The target was a DUF4404 family protein from a Leptospiraceae bacterium.

Target sequence: MIQDTISKIEENIKNTQNINDEKKEAILGLINSLKEEVIELSKTNHEDATTVANFTKVSTHEATKSTKDEELLGLSLKGLSQSVTKFEASHPDLVAVVNSICSSLSNSGF

Starting minibinder sequence: SYERILEVFKRIMRKEYGLEEPDLEILEENLRGMSLEALRRIIRRRREENPELEEEYREFDRLIEEEERA

The two are predicted to dock like this:
Amino acid sequence: MIQDTISKIEENIKNTQNINDEKKEAILGLINSLKEEVIELSKTNHEDATTVANFTKVSTHEATKSTKDEELLGLSLKGLSQSVTKFEASHPDLVAVVNSICSSLSNSGF
Amino acid sequence: SYERILEVFKRIMRKEYGLEEPDLEILEENLRGMSLEALRRIIRRRREENPELEEEYREFDRLIEEEERA
Repeated sequence: MIQDTISKIEENIKNTQNINDEKKEAILGLINSLKEEVIELSKTNHEDATTVANFTKVSTHEATKSTKDEELLGLSLKGLSQSVTKFEASHPDLVAVVNSICSSLSNSGF
Repeated sequence: SYERILEVFKRIMRKEYGLEEPDLEILEENLRGMSLEALRRIIRRRREENPELEEEYREFDRLIEEEERA
């Protein structure tokens, strides 16, 4: 279920000891916005919404590890970005949230 | 062959992350742009963290060695 996937993402971020509380709050805010957009998308494009949630899970999981796999992180962030490309015109807020998440997870110190 | 390497890689990602077929299609498109060495580094890290897929990791290594000799 998409909401279960989002809950696992939130749990992972809340429980990690590898990022400070300020960064946790910022990314959790972005994840909450993503949750809203993905739930709405799932009403008409369930498969696509599931894909967005799945790539977000891989990306956040890799980004919050103490020893990051930069290649897997990069691969998953590319997948996340590509999963929303077709929605640029119809769902601009979804694309904007995904872009913000990708930028945040790509930054050093995350 | 390279195709067999990608299939084992996708099987590992499916089992470890629960990725579905549409997700794996996106992933495969991007994997084709990666070197065998980059794919090997990703799988090595997964093997260290998730030993339960040992047979898949051994198959992956075997296929990589075959491809490097070709």

All structures and binding effects described here were predicted by computation, and none was measured.

The first variant changed the binder's D to N at position 23, R to Y at 41 and R to H at 46. It came out far behind the starting template in the prediction. Originally, D23 hydrogen-bonded to target T51 and N54, and the arginines formed salt bridges with target E71 and E62. The variant could not be placed reliably, so its contacts were unknown.

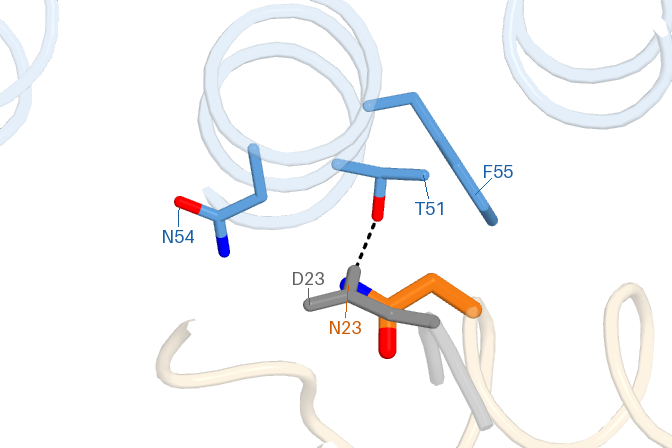
D to N at position 23 beside target T51, N54 and F55, with the old side chain gray, the new one orange and target residues blue. Throughout, dashed lines are the polar contacts of just the one model drawn; the text goes by what most predictions agree on, which may be fewer bonds.

Substituting A to S at position 38, N to F at 50 and E to D at 52 put the design far ahead in the prediction, making it the template. The serine hydroxyl added a hydrogen bond to target E71, F50 grazed target H61, and D52 made no lasting contact. Binder R45 and E49 also gained polar links to target D69 and H61, respectively. This richer network probably helped, though no substitution was isolated.

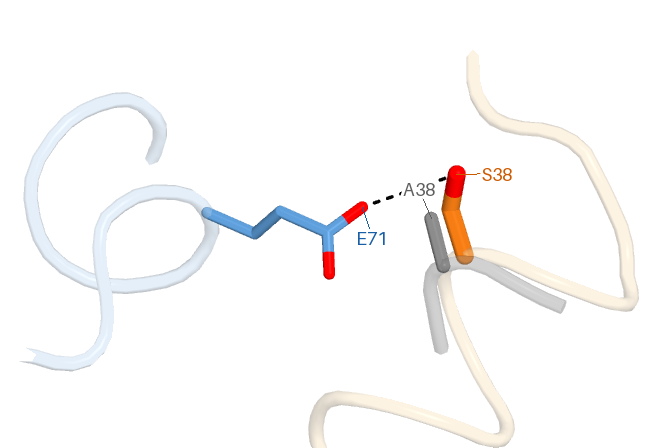
A to S at position 38, with target E71.

With I to V at position 5, E to R at 29 and E to D at 56, the next variant came out ahead in the prediction and became the template. None of these positions held a target contact before or after, so the contacts left the gain unexplained.

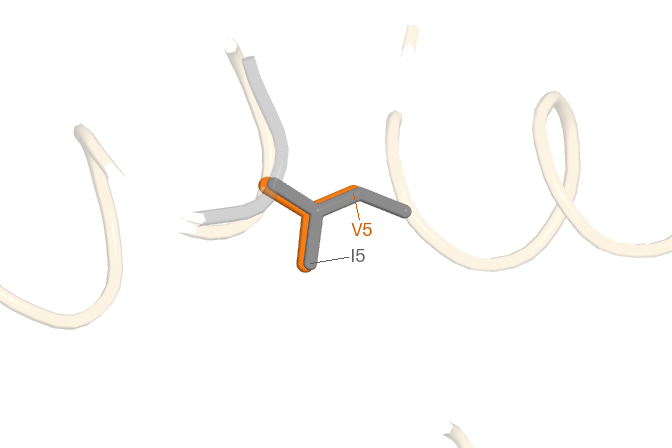
I to V at position 5, with no target residue nearby.

P to G at position 22, I to R at 26 and N to L at 30 fell far behind in the prediction. Glycine lost the proline's contact with target E47. R26 still met target F55 but left G79 and S83, a patch that may suit a nonpolar group better. L30 could not keep the hydrogen bond to target Q82.

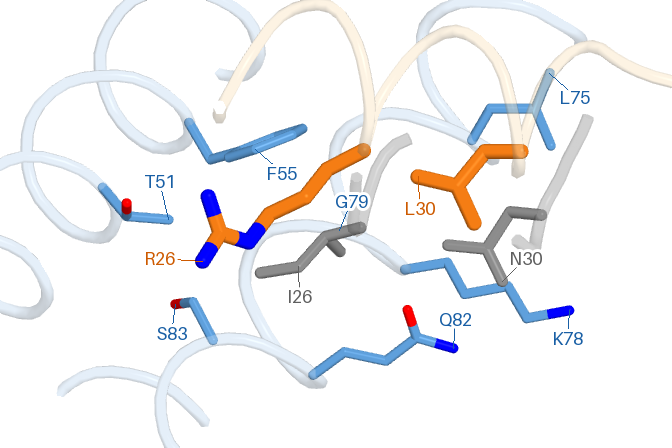
N to L at position 30 and I to R at 26, near target F55, K78 and Q82.

The prediction placed M to I at position 34, R to H at 45 and E to P at 49 far behind. H45 stayed against target D69, but I34 lost target L75, and P49 gave up the bonds to target H61 and K65. Proline, lacking a backbone amide hydrogen, may also have disturbed the third helix.

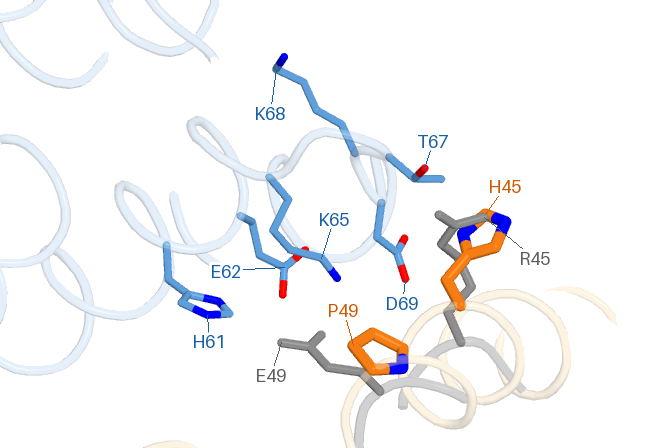
R to H at position 45 and E to P at 49, near target H61, K65 and D69.

A variant carrying Y to F at position 17, G to R at 18 and I to A at 26 came out far behind in the prediction. Its placement was too uncertain to assign contacts. The substitutions removed the hydroxyl that had bonded to target E62, replaced a flexible loop glycine and shortened the side chain covering target F55.

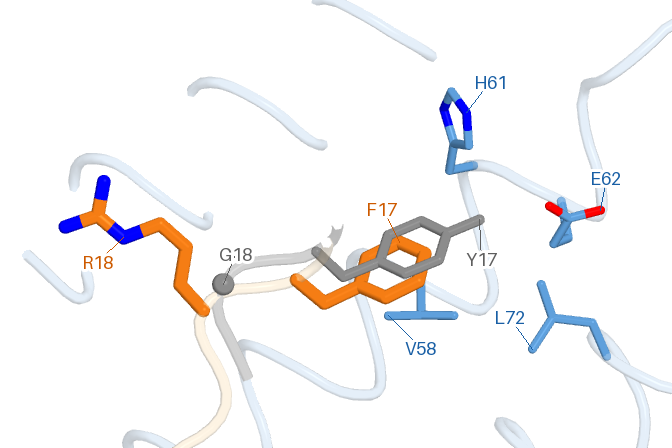
Y to F at position 17 and G to R at 18, near target V58, H61 and E62.

R to A at position 46 with E to Q at 49 landed far behind in the prediction. Alanine lost the salt bridges to target E62 and D69 and the contact with L72. Since Q49 still hydrogen-bonded to target H61 and K65, the missing arginine was the likelier cause.

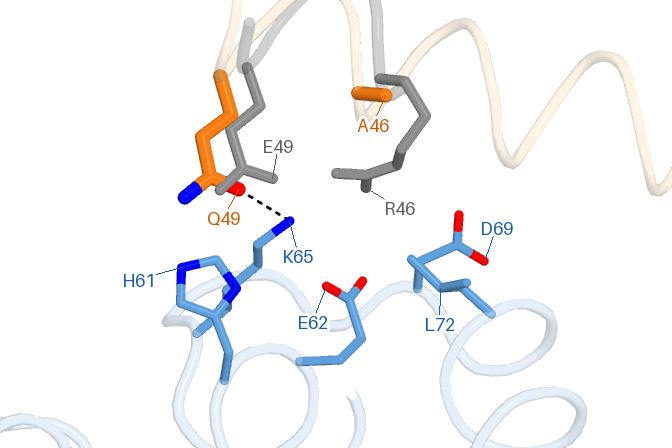
E to Q at position 49 and R to A at 46, near target E62, K65 and D69.

E to A at position 16 with E to M at 68 came out ahead in the prediction and was carried forward as the template. Neither position steadily touched the target, and binder Y17 even lost its hydrogen bond to target E62. The contacts did not explain the gain, though shedding negative charge may have eased repulsion from this acidic target.

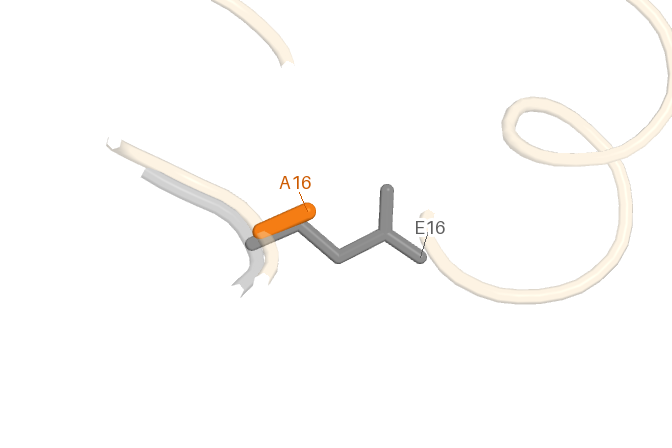
E to A at position 16, with no target residue nearby.

Changing E to K at position 20, R to Q at 46 and E to S at 49 left the design far behind in the prediction. K20 remained peripheral. The neutral Q46 and S49 only brushed the surface, and the lost salt bridges to target E62, D69 and K65 probably mattered.

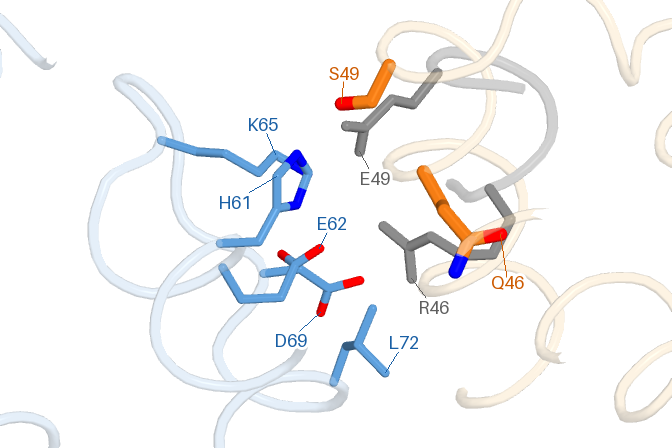
R to Q at position 46 and E to S at 49, near target E62, K65 and D69.

Next, M to F at position 13, R to M at 45 and R to Q at 46 came out far behind in the prediction. F13 settled against target L72, but the arginines' salt bridges to target E62, D69 and E71 vanished. Added hydrophobic contact apparently could not replace that charge pairing.

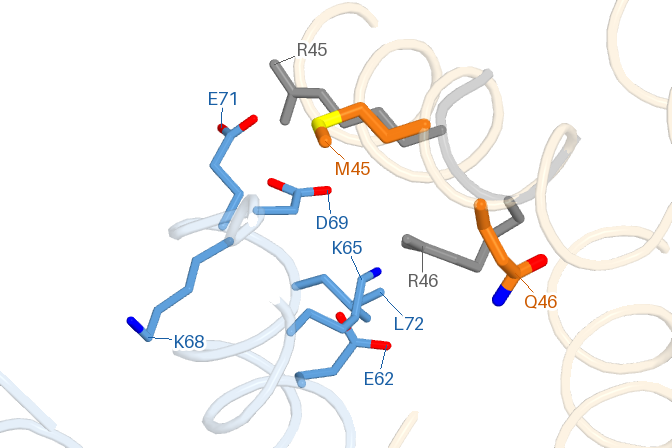
R to M at position 45 and R to Q at 46, near target E62, D69 and E71.

The prediction put E to L at position 20, N to W at 30 and I to V at 42 behind the template. L20 stayed marginal. W30 lay against target K78 and Q82 without the asparagine's hydrogen bond, and the shorter V42 loosened contact with target E71. Either loss could have contributed.

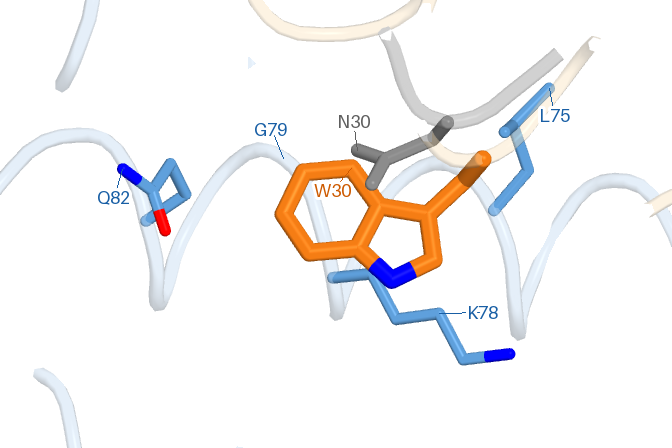
N to W at position 30, near target K78 and Q82.

Together, I to V at position 26, N to Q at 30 and R to Q at 45 came out far behind in the prediction. V26 kept target F55 but lost S83, while Q30 preserved the hydrogen bond to target Q82. Neutral Q45 forfeited the salt bridges to target D69 and E71, plausibly the larger cost.

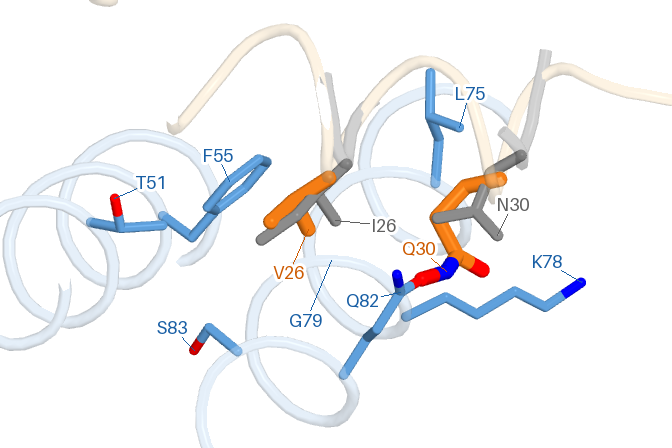
I to V at position 26 and N to Q at 30, near target F55, Q82 and S83.

L to F at position 27 with R to Q at 41 fell behind in the prediction. The ring reached target F55 and L72 as well as L75, but binder F9 lost its own contact with that last leucine. Q41 dropped the salt bridge to target E71. These losses may have outweighed the broader packing.

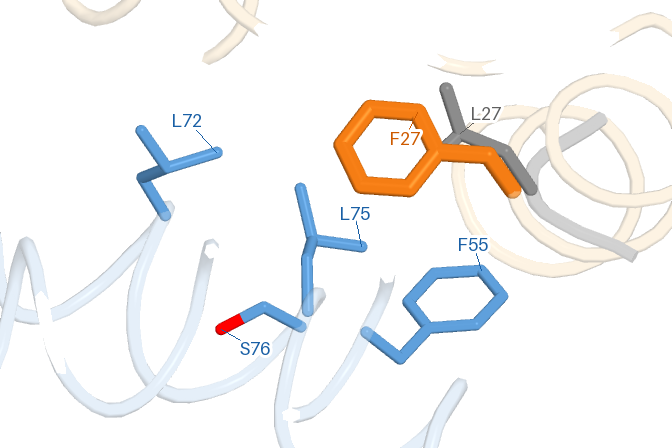
L to F at position 27, near target F55, L72 and L75.

Substituting E to R at position 20, D to N at 23 and N to D at 30 set the design far behind in the prediction. R20 and D30 formed salt bridges with target E47 and K78. However, hydrogen bonds to target N54 and Q82 disappeared, and binder I26 left target F55, suggesting a less well seated second helix.

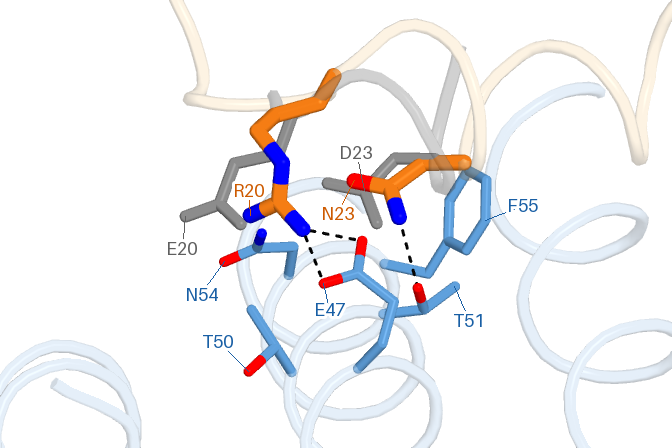
D to N at position 23 and E to R at 20, near target E47, T51 and N54.

The variant with M to L at position 13, P to S at 22 and D to I at 23 came out far behind in the prediction. L13 made no lasting contact, while S22 gained a hydrogen bond to target T51. I23 touched the same residues as the aspartate but could not hydrogen-bond to target T51 or N54, probably a poor trade on this polar patch.

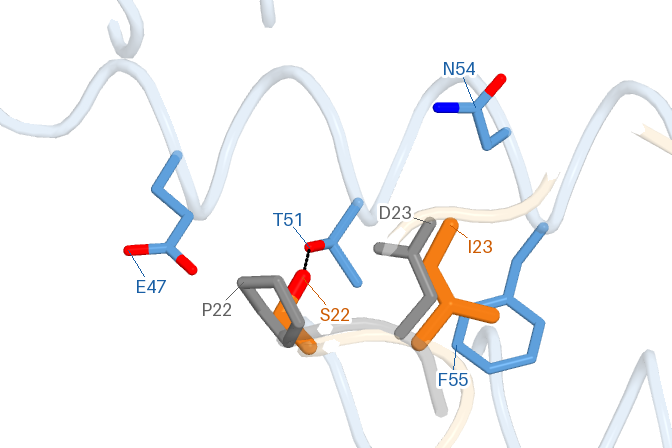
D to I at position 23 and P to S at 22, near target E47, T51 and N54.

In the prediction, R to W at position 41 with E to P at 49 trailed far behind. Both new residues merely skimmed the surface, losing the bonds to target E71, H61 and K65. Binder R45 also lost its salt bridge to target E71, hinting at a wider disturbance along the third helix.

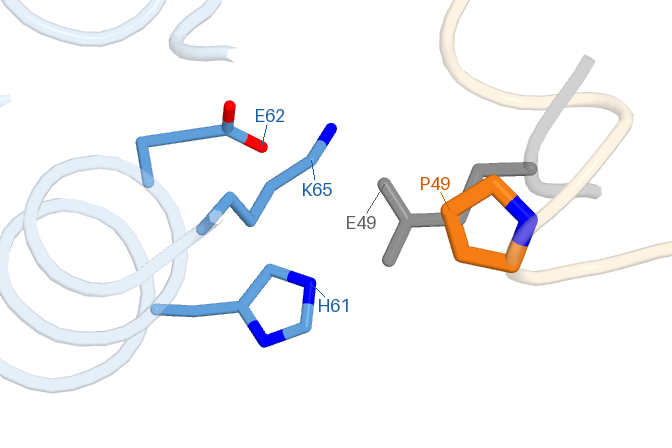
E to P at position 49, near target H61, E62 and K65.

D to R at position 23, N to G at 30 and M to F at 34 came out far behind in the prediction. The long R23 paired with target E47 instead of T51 and N54, G30 lost target K78 and Q82, and F34 exchanged target L75 for E71. Binder I26 also left target F55, so the second helix seemed to have lost its anchors.

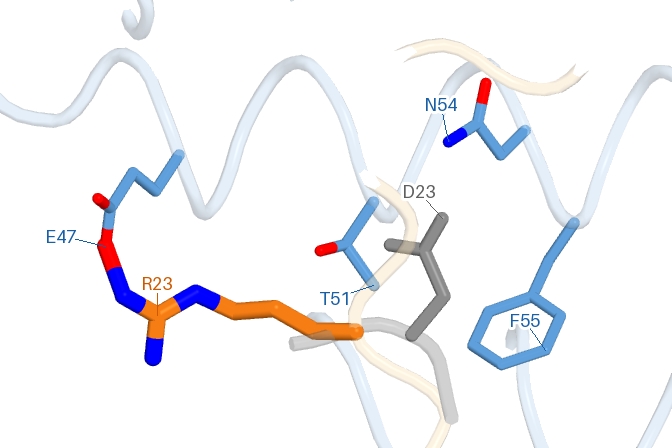
D to R at position 23, near target E47, T51 and N54.

E to R at position 20 with E to V at 49 came out about level in the prediction, and the template stayed. R20 gained a salt bridge to target E47, while V49 lost the bonds to target H61 and K65. Either the effects cancelled, or binder E49, close to the like-charged target E62, had contributed little overall.

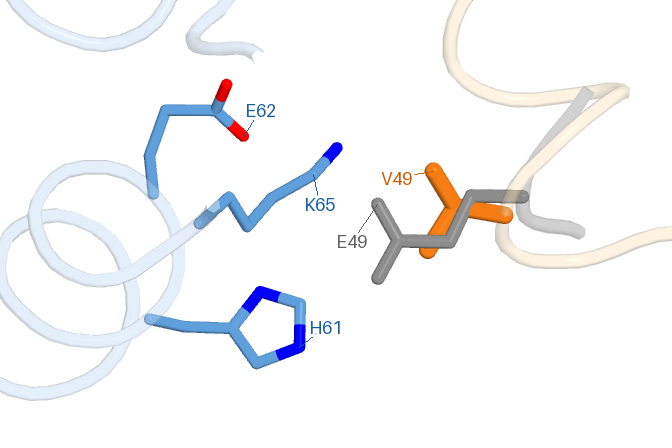
E to V at position 49, near target H61, E62 and K65.

The best design carried V5, A16, R29, S38, F50, D52, D56 and M68. It came out far ahead of the start in the prediction, with a confidently modelled interface.

Final sequence: SYERVLEVFKRIMRKAYGLEEPDLEILERNLRGMSLESLRRIIRRRREEFPDLEEDYREFDRLIEEEMRA

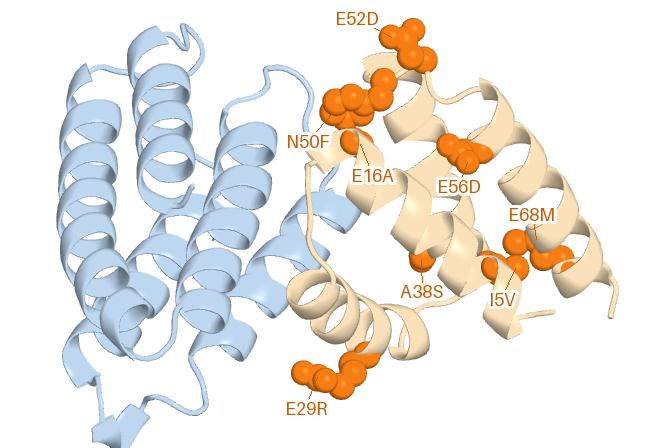
The final complex, with the target pale blue, the binder pale orange and substituted side chains as orange spheres.

The predictions favored a hydrophobic center, with binder F9, L27, L31 and M34 around target L75, binder Y17 against target V58 and L72, and binder I26 on target F55. Beside it, they favored short polar side chains: aspartate at 23 for target T51 and N54, and asparagine at 30 for target Q82. The target's acidic E62, D69 and E71 were best met by arginines at 41, 45 and 46 and a small hydrogen-bond donor at 38.

Because substitutions came in groups, these individual preferences remained inferences. The predictions argued against neutralizing those arginines, placing proline at 49, shrinking or charging position 26, and trading the hydrogen bonds at 23 and 30 for bulk or new salt bridges.